Interface edits in a minibinder against a Salinivibrio HIT domain-containing protein

Target, a HIT domain-containing protein from Salinivibrio (possibly one domain of it): MSFVLHSRLAADSAYVGDFSLCQLRLAHADIGPWLLLIPRKQDIEEIHHLDDTEQHSLWQESAIVARCLERLFSPDKLNIAAIGNLVPQLHLHHVARFKTDPVWPNPIWGHLQVEHRPLEQAQPLIRQLRETLAASGLVVNG

Starting binder, 64 residues: MSRVDRLYEEFKELVRRKLARAAAINKEAYDAMKPMLRRFLRRYFRARGVSEADAEELLRRLFS

Predicted starting complex, target first:
Amino acid sequence: MSFVLHSRLAADSAYVGDFSLCQLRLAHADIGPWLLLIPRKQDIEEIHHLDDTEQHSLWQESAIVARCLERLFSPDKLNIAAIGNLVPQLHLHHVARFKTDPVWPNPIWGHLQVEHRPLEQAQPLIRQLRETLAASGLVVNG
Amino acid sequence: MSRVDRLYEEFKELVRRKLARAAAINKEAYDAMKPMLRRFLRRYFRARGVSEADAEELLRRLFS
Repeated sequence: MSFVLHSRLAADSAYVGDFSLCQLRLAHADIGPWLLLIPRKQDIEEIHHLDDTEQHSLWQESAIVARCLERLFSPDKLNIAAIGNLVPQLHLHHVARFKTDPVWPNPIWGHLQVEHRPLEQAQPLIRQLRETLAASGLVVNG
Repeated sequence: MSRVDRLYEEFKELVRRKLARAAAINKEAYDAMKPMLRRFLRRYFRARGVSEADAEELLRRLFS
């Protein structure tokens, strides 16, 4: 059975590209940036549902994303979490946090009033991510 | 010292450093960072009850 992205994840984010295991997406929310890694496997809801090789791949791809955010945005912190009570499909959040962001020092979950990034700001950001991550194995499909 | 002056002093160095680091990468990074920080700070000030007039004055000073 092929991988199907949960409709809420599709609605709340834009496609960036694919690593070996995960699809990378950019949340529409004007915070961060806020990136999502979603293993392209059916019926994966928790990290431990992945086998050992897949968990290793997830960790490596997460570290690649984290280094990318650090290099491009110099955030004050990264927040990385697998919070998904409403959307059970496993998606690993990577949020660049700034002391100047609207909800610092709180986590965004439970505190952020979501406003979408201006549309004209999304495309340049996605292009920048794709250019930076290409050397780390990100491929754009479609 | 007014609240506006206090907030300006609190954030001026943070904004300066983030913009300088973005500029050191390239123009595109600077052009992306500057409006992002401005939008983040506007919402930060609003959330803390800073009037719209004071927030716009702060942003003008911080990003001048």

The site comprised target loops around Asp30, Ser74 and Phe98 to Trp104, with neighboring helical residues. The binder's first helix lay against target Ser74, Asp76, Phe98 and Thr100. Its second helix ran from target Phe73 across Phe98 to Asp30 and Pro102, presenting several arginines. All structures and binding effects described here were computed, and none was measured in a laboratory. Each candidate carried edits to the best binder so far, called the parent.

The first candidate, carrying Arg21→Ser, Arg39→Met and Arg48→Met, was predicted to underperform the parent. It had no reliable pose, so its contacts could not be read. In the parent, Arg21 hydrogen-bonded to target Ser74, Arg39 formed a salt bridge with target Asp30, and Arg48 bonded to the target backbone at Pro102 and Trp104. Methionine cannot replace those polar interactions and serine is much shorter, although the costs could not be separated.

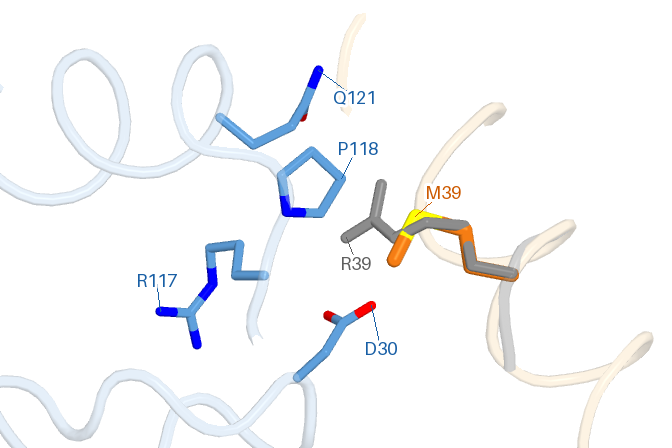
Arg39→Met near target Asp30, Arg117, Pro118 and Gln121, with the candidate laid onto the parent's pose; in close-ups the old side chain is gray, the new one orange and target residues blue. Throughout, dashed lines are the polar contacts of just the one model drawn; the description keeps to bonds found in a majority of the models.

With Leu14→Ile, Leu41→Ile and Ala47→Glu, the complex was predicted to weaken. Again the binder could not be placed with confidence. The parent's Leu41 rested on target Thr100, while its Leu14 and Ala47 only grazed target Lys99 and Pro102. A branch close to the helix backbone or a new charge may have fitted poorly, but the contacts identified no cause.

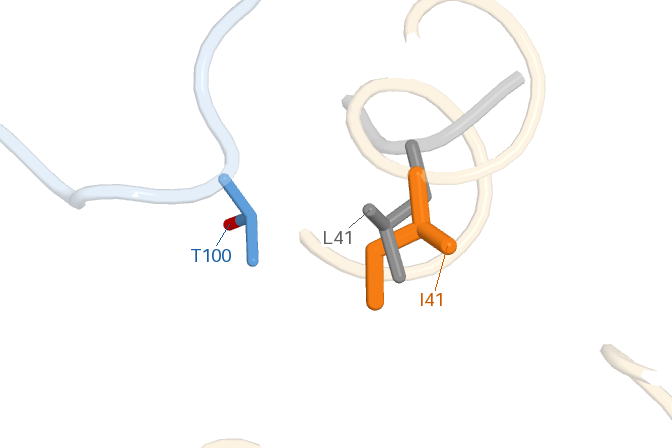
Leu41→Ile beside target Thr100.

By the model's reckoning, the candidate with Lys18→Asn, Leu37→Phe and Arg39→Ile was a weaker binder than the parent. Its pose was also uncertain. Binder Lys18 had paired with target Asp76, bonded to the Ser74 backbone and lain against Phe98, whereas binder Leu37 had only skimmed target Phe98 and Thr100. Removing the charges of both Lys18 and Arg39 eliminated the partners of two target aspartates, a plausible source of the decline.

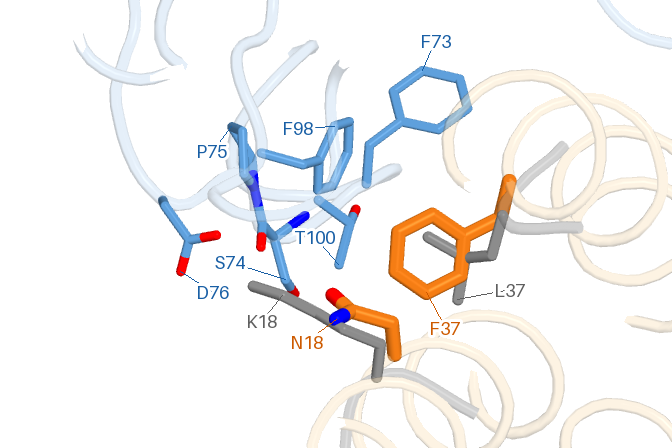
Lys18→Asn and Leu37→Phe near target Phe73, Ser74, Asp76, Phe98 and Thr100.

The Ala32→Ile candidate was predicted to bind the target far better than the parent. Alanine, in the binder's second helix, had made no lasting contact. Isoleucine reached Pro124, Leu125 and Gln128 on a target helix, probably burying nonpolar surface that a methyl group left uncovered. This candidate became the parent.

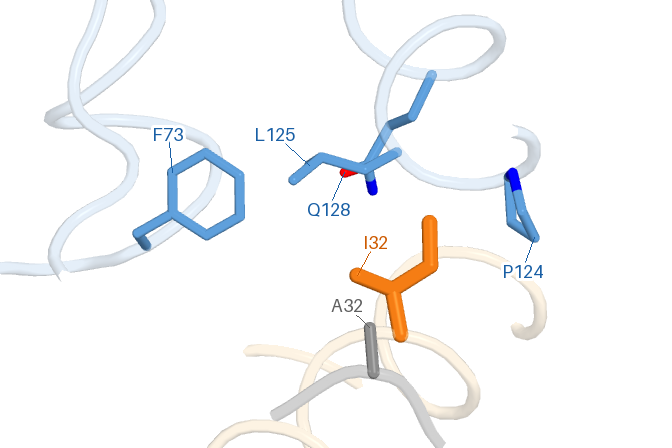
Ala32→Ile among target Phe73, Pro124, Leu125 and Gln128.

Arg43→Ala was predicted to be highly detrimental to binding relative to the parent. The arginine, further along the same helix, had bonded to the backbone of target Asp30 and lain against Asp30 and Pro102. Without it, no dependable pose emerged. This single edit suggested that the long, hydrogen-bonding side chain anchored the binder between these target loops.

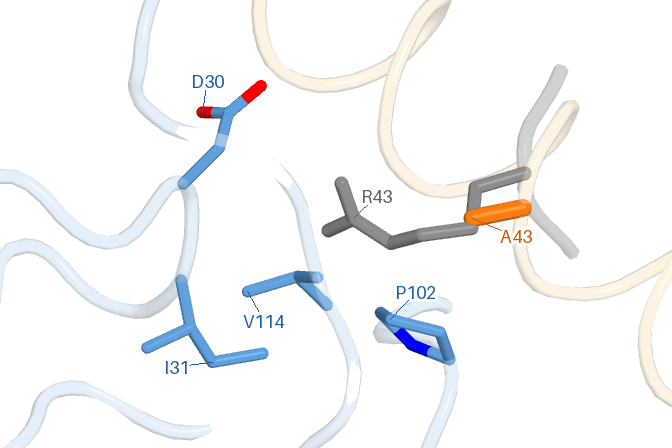
Arg43→Ala near target Asp30, Ile31, Pro102 and Val114.

The candidate carrying Phe40→His was predicted to roughly match the parent. Phenylalanine, in the second helix, had contacted target Asp30, Ile31, Gly32 and Phe98. Histidine kept Asp30 and Ile31, reached Pro102 and bonded to the Asp30 backbone. Polar bonding apparently offset the lost packing, and the parent was retained.

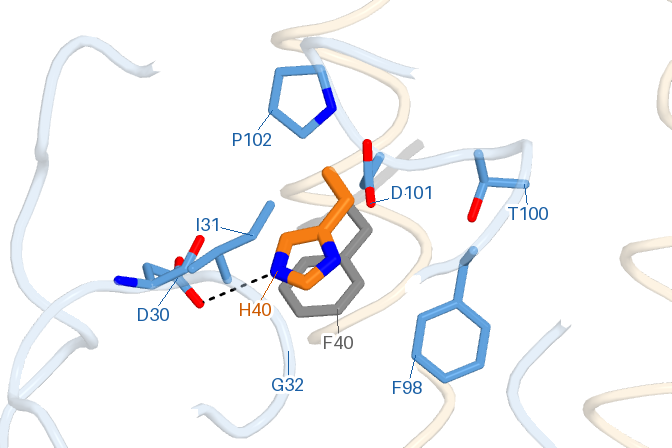
Phe40→His among target Asp30, Ile31, Gly32, Phe98 and Pro102.

Owing to Glu9→Leu, Ala29→Met and Leu58→Ala together, the complex strengthened in the prediction. Binder Ala29 had scarcely reached target Gln128, but methionine extended across Leu72, Phe73 and Gln128. Binder Asn26 also gained a hydrogen bond to target Gln128, while binder Ile32 lost contact with it. Positions 9 and 58 had no stable target contacts, making methionine's nonpolar packing the likeliest contributor, though it was not tested alone. All three edits were carried forward.

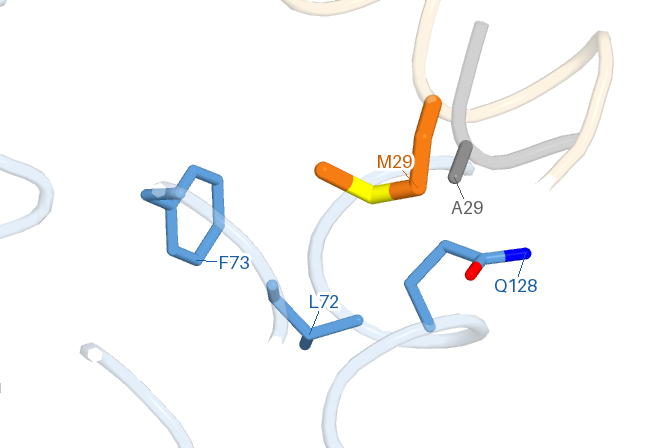
Ala29→Met beside target Leu72, Phe73 and Gln128.

The model rated the candidate with Phe11→Leu, Leu14→Gly and Met36→Gln a weaker binder than the parent. In the binder's first helix, Leu11 hardly reached target Thr100, and Gly14 gave up the contact with target Lys99. Binder Gln36 exchanged packing against target Phe98 for a bond to the Gly32 backbone. That bond apparently did not repay the combined loss of packing, and glycine may also have loosened the helix.

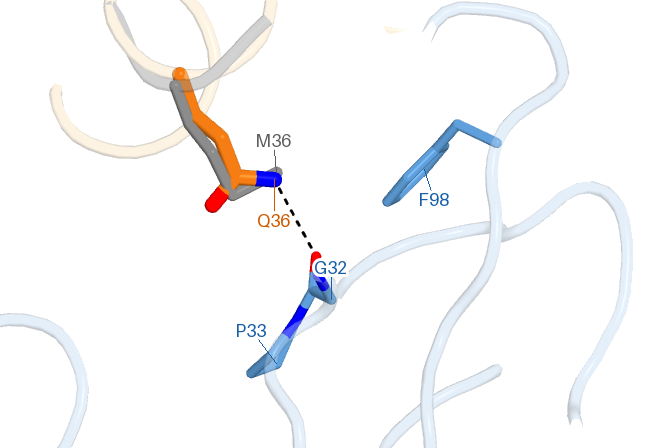
Met36→Gln near target Gly32, Pro33 and Phe98.

The Phe40→Gln candidate was computed to be about as good a binder as the parent. Glutamine left target Asp30, Ile31, Gly32 and Pro102, stayed against Phe98 and Asp101, and hydrogen-bonded to Thr100. Binder Arg43 and Arg46 gained salt bridges with target Glu115. As with histidine, polar contacts seemed to compensate for the phenyl ring. The parent was unchanged.

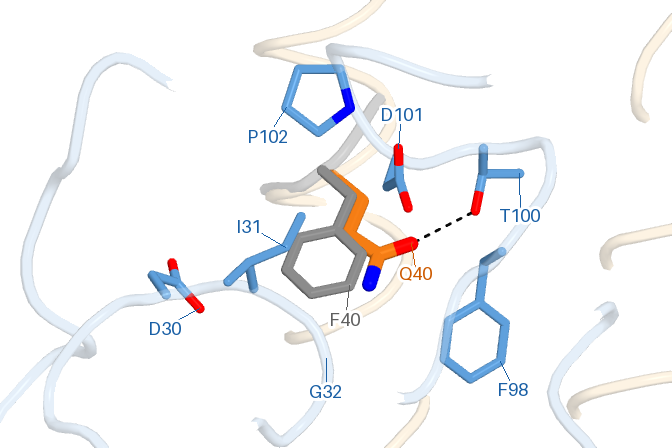
Phe40→Gln among target Asp30, Ile31, Phe98, Thr100 and Asp101.

Arg17→Glu, Asn26→Asp and Pro35→Asp were together likely neutral for predicted binding, and the parent stayed. Binder position 17 made no stable contact with either side chain. Asp26, in the loop between the first two helices, preserved the hydrogen bond to target Gln128. Binder Asp35 bonded to target Gln121, which proline had only brushed, but binder Arg39 now lay near the like-charged target Arg117.

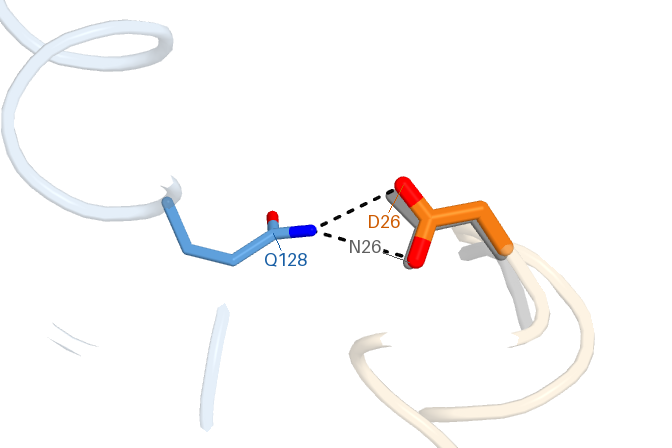
Asn26→Asp beside target Gln128.

The set Leu14→Ile, Pro35→Asp and Ala53→Glu was predicted to stand about level with the parent and was not adopted. Binder Ile14 left target Lys99 and only grazed Thr100, while Glu53, in the third helix, made no lasting contact. Binder Asp35 again bonded to target Gln121 without a net benefit, perhaps because such a bond merely replaced one to water.

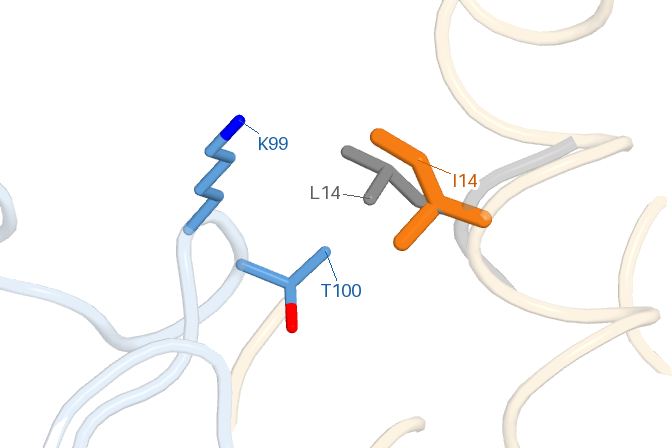
Leu14→Ile near target Lys99 and Thr100.

With Arg17→Glu, Asn26→Asp and Phe40→Gln combined, the complex was predicted to strengthen. Binder Gln40 now bonded to both target Thr100 and the Ile31 backbone, Asp26 kept its bond to target Gln128, and Glu17 stayed clear of the target. Binder Arg43 traded a salt bridge with target Asp30 for one with Glu115 and a bond to the Gln113 backbone. Each edit had appeared in a neutral candidate, so the gain seemed to belong to the combination, possibly through this rearranged polar network. This candidate became the parent.

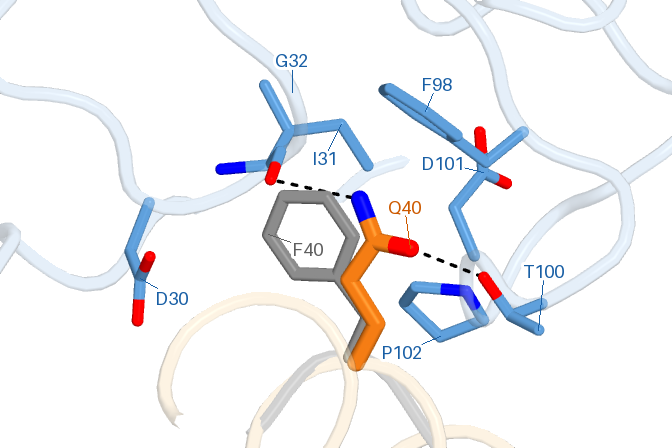
Phe40→Gln near target Ile31, Phe98, Thr100 and Asp101.

By the model's estimate, the candidate with Leu14→Arg, Met29→Leu and Gln40→Phe bound more weakly than the parent. Restoring phenylalanine at binder position 40 removed the bonds to target Ile31 and Thr100. Binder Leu29 held target Leu72 and Phe73 but fell short of Gln128, and binder Arg14 lay against target Thr100 and the positively charged Lys99. Any of these changes could have contributed.

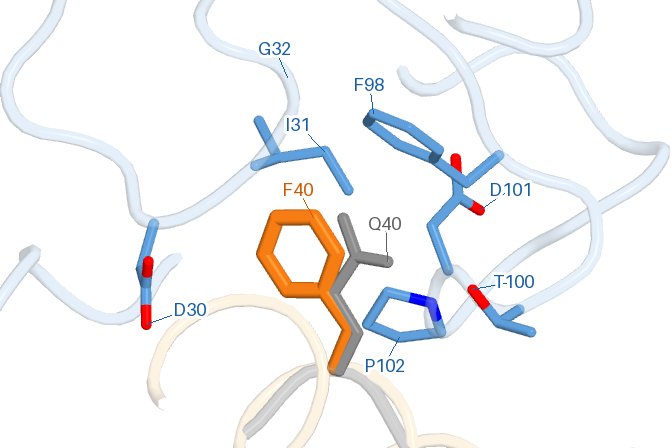
Gln40→Phe among target Asp30, Ile31, Phe98, Thr100, Asp101 and Pro102.

Against the target, the candidate with Met33→Ile, Leu41→Asn and Arg48→Ala was a far worse predicted binder than the parent. Binder Met33 had spanned target Phe73 and Phe98, whereas isoleucine reached only Phe73. Binder Asn41 still touched target Thr100, but Ala48 could not bond to the target backbone at Pro102 and Trp104. The second helix thus lost both aromatic packing and polar anchoring, which probably acted together.

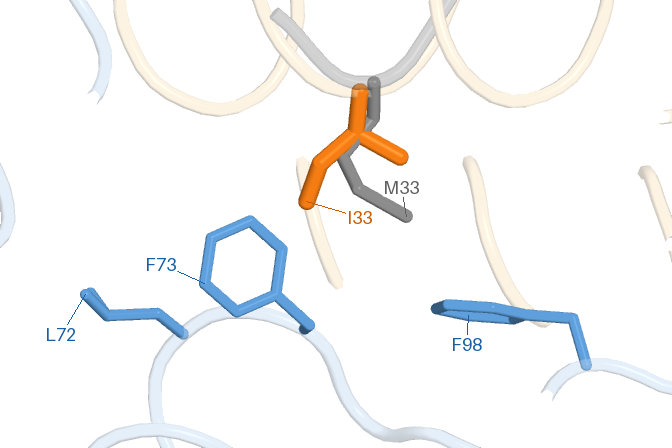
Met33→Ile near target Leu72, Phe73 and Phe98.

Glu10→Arg, Met29→Leu and Ile32→Ala were jointly predicted to be strongly detrimental relative to the parent. Binder position 10 made no stable contact, and Leu29 retained target Leu72, Phe73 and Gln128. Binder Ala32, however, only skimmed target Pro124 and Leu125, and binder Glu28 came away from the same target helix. Given the earlier gain from isoleucine alone, its removal was the most probable cause.

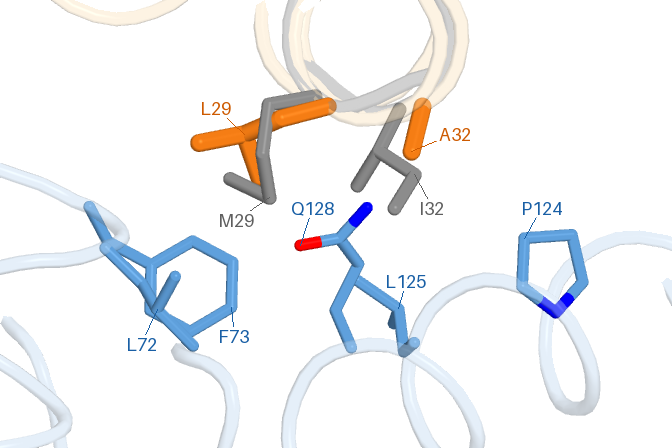
Met29→Leu and Ile32→Ala near target Leu72, Phe73, Pro124, Leu125 and Gln128.

The candidate with only Leu14→Ile was predicted to perform about as well as the parent, which was kept. Isoleucine again gave up target Lys99 and made only glancing contact with Thr100. The leucine's contact with Lys99 therefore appeared dispensable.

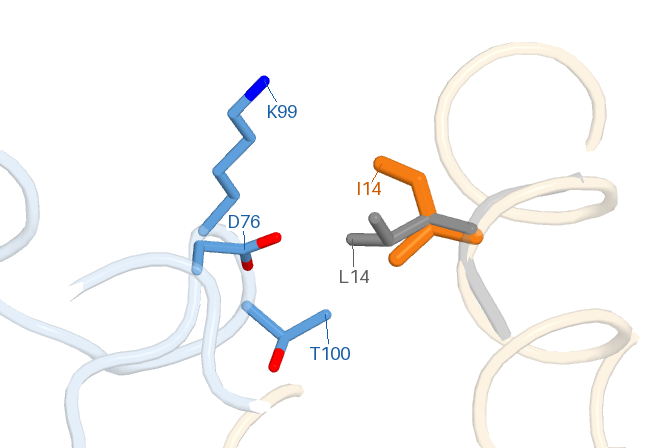
Leu14→Ile near target Asp76, Lys99 and Thr100.

Owing to Phe11→Ser, Met36→Trp and Gln40→Arg, the modelled complex weakened sharply. Binder Ser11 no longer reached target Thr100, and Trp36 kept target Phe98 while exchanging Pro33 for Phe73. Binder Arg40 formed a salt bridge with target Asp101 but lost glutamine's hydrogen bonds. Elsewhere, binder Lys18 lost its salt bridge with target Asp76, and binder Ile32 left target Leu125. The bulkier side chains may have displaced the binder.

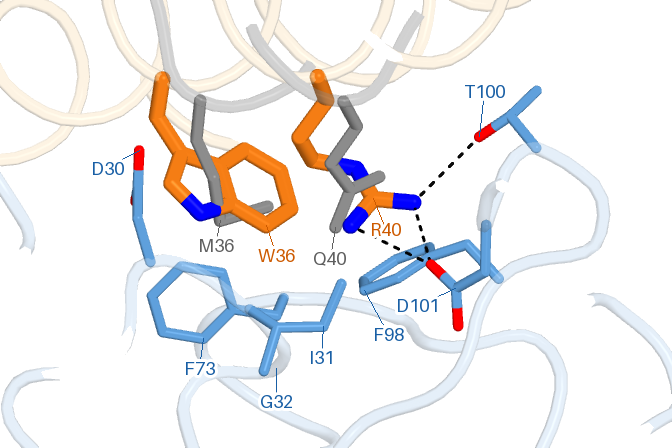
Gln40→Arg and Met36→Trp near target Ile31, Phe73, Phe98, Thr100 and Asp101.

In the model, the candidate with Asp26→Glu, Ile32→Val and Arg39→Gln was a much weaker binder than the parent. Binder Glu26 still bonded to target Gln128 but approached the like-charged Glu131. The smaller Val32 held target Pro124 and lost Leu125. Binder Gln39 replaced the salt bridge to target Asp30 with a hydrogen bond and left Pro118 and Gln121. Each seemingly conservative edit thus had a plausible cost.

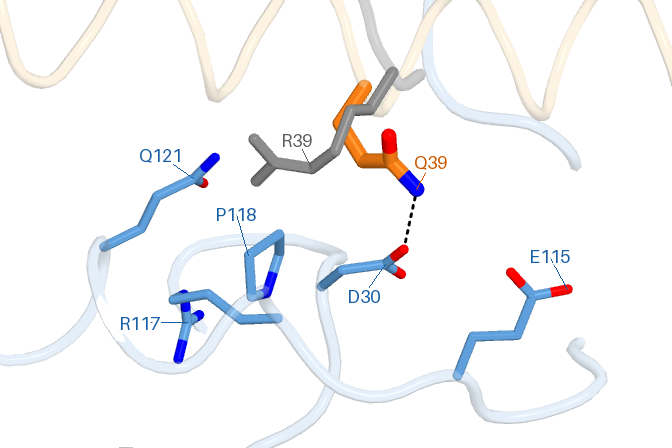
Arg39→Gln near target Asp30, Glu115, Arg117, Pro118 and Gln121.

The candidate with Leu14→Ile, Gln40→Arg and Arg61→Lys was predicted to bind the target far worse than the parent. Binder Arg40 paired with target Asp101 and bonded to the Gly32 backbone, but lost Phe98 and the bonds to Thr100 and Ile31. Leu14→Ile had been neutral alone, and binder position 61 made no lasting contact. Suspicion therefore fell on Arg40, which may have been too long for this site despite its complementary charge.

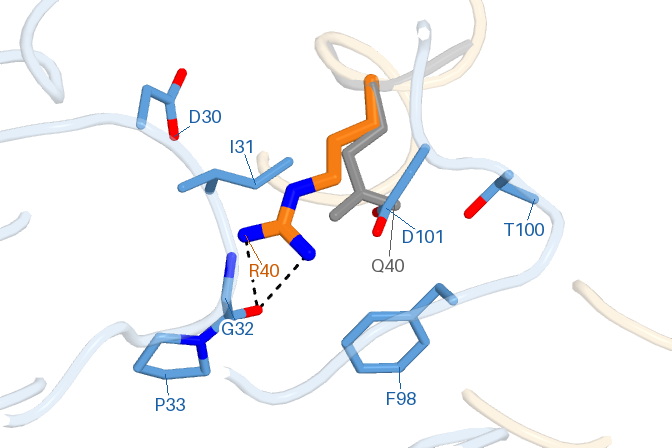
Gln40→Arg among target Ile31, Gly32, Phe98, Thr100 and Asp101.

The best design overall carried Glu9→Leu, Arg17→Glu, Asn26→Asp, Ala29→Met, Ala32→Ile, Phe40→Gln and Leu58→Ala. It had a confidently modelled interface and was predicted to bind far better than the starting design.

Final binder: MSRVDRLYLEFKELVREKLARAAAIDKEMYDIMKPMLRRQLRRYFRARGVSEADAEEALRRLFS

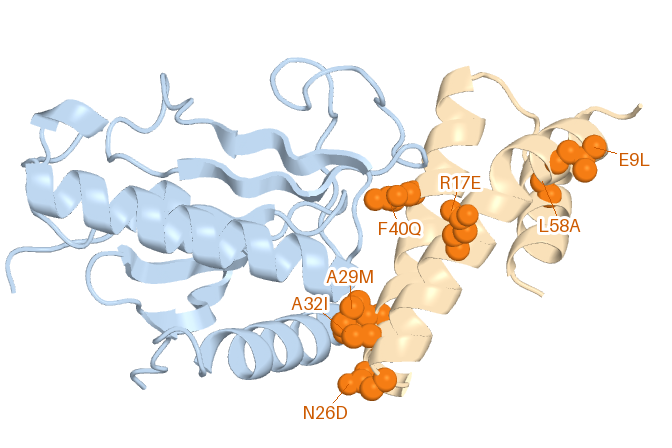
The final complex, with the target pale blue, the binder pale orange and side chains that differ from the start shown as orange spheres.

For this target, the predictions favored a second helix that was nonpolar at one end of the interface and hydrogen-bonding at the other. Single edits gave the firmest support for isoleucine at binder position 32, covering target Pro124 and Leu125, and arginine at position 43, bonding to the target backbone at Asp30. Combined edits favored methionines at binder positions 29, 33 and 36, whose flexible side chains together covered target Leu72, Phe73 and Phe98. Binder position 40 accepted phenylalanine, histidine or glutamine, with glutamine favored in the company of Glu17 and Asp26.

Less directly, the predictions supported keeping binder Lys18 and Arg39 opposite target Asp76 and Asp30, Arg48 against the target backbone at Pro102 and Trp104, and Phe11 and Leu41 on target Thr100. A short hydrogen-bonding side chain at binder position 26 suited target Gln128. The predictions disfavored shrinking binder Ile32, removing the interface arginines and placing arginine at position 40. A new hydrogen bond or salt bridge was not enough by itself to improve predicted binding, particularly where it came at the cost of existing packing.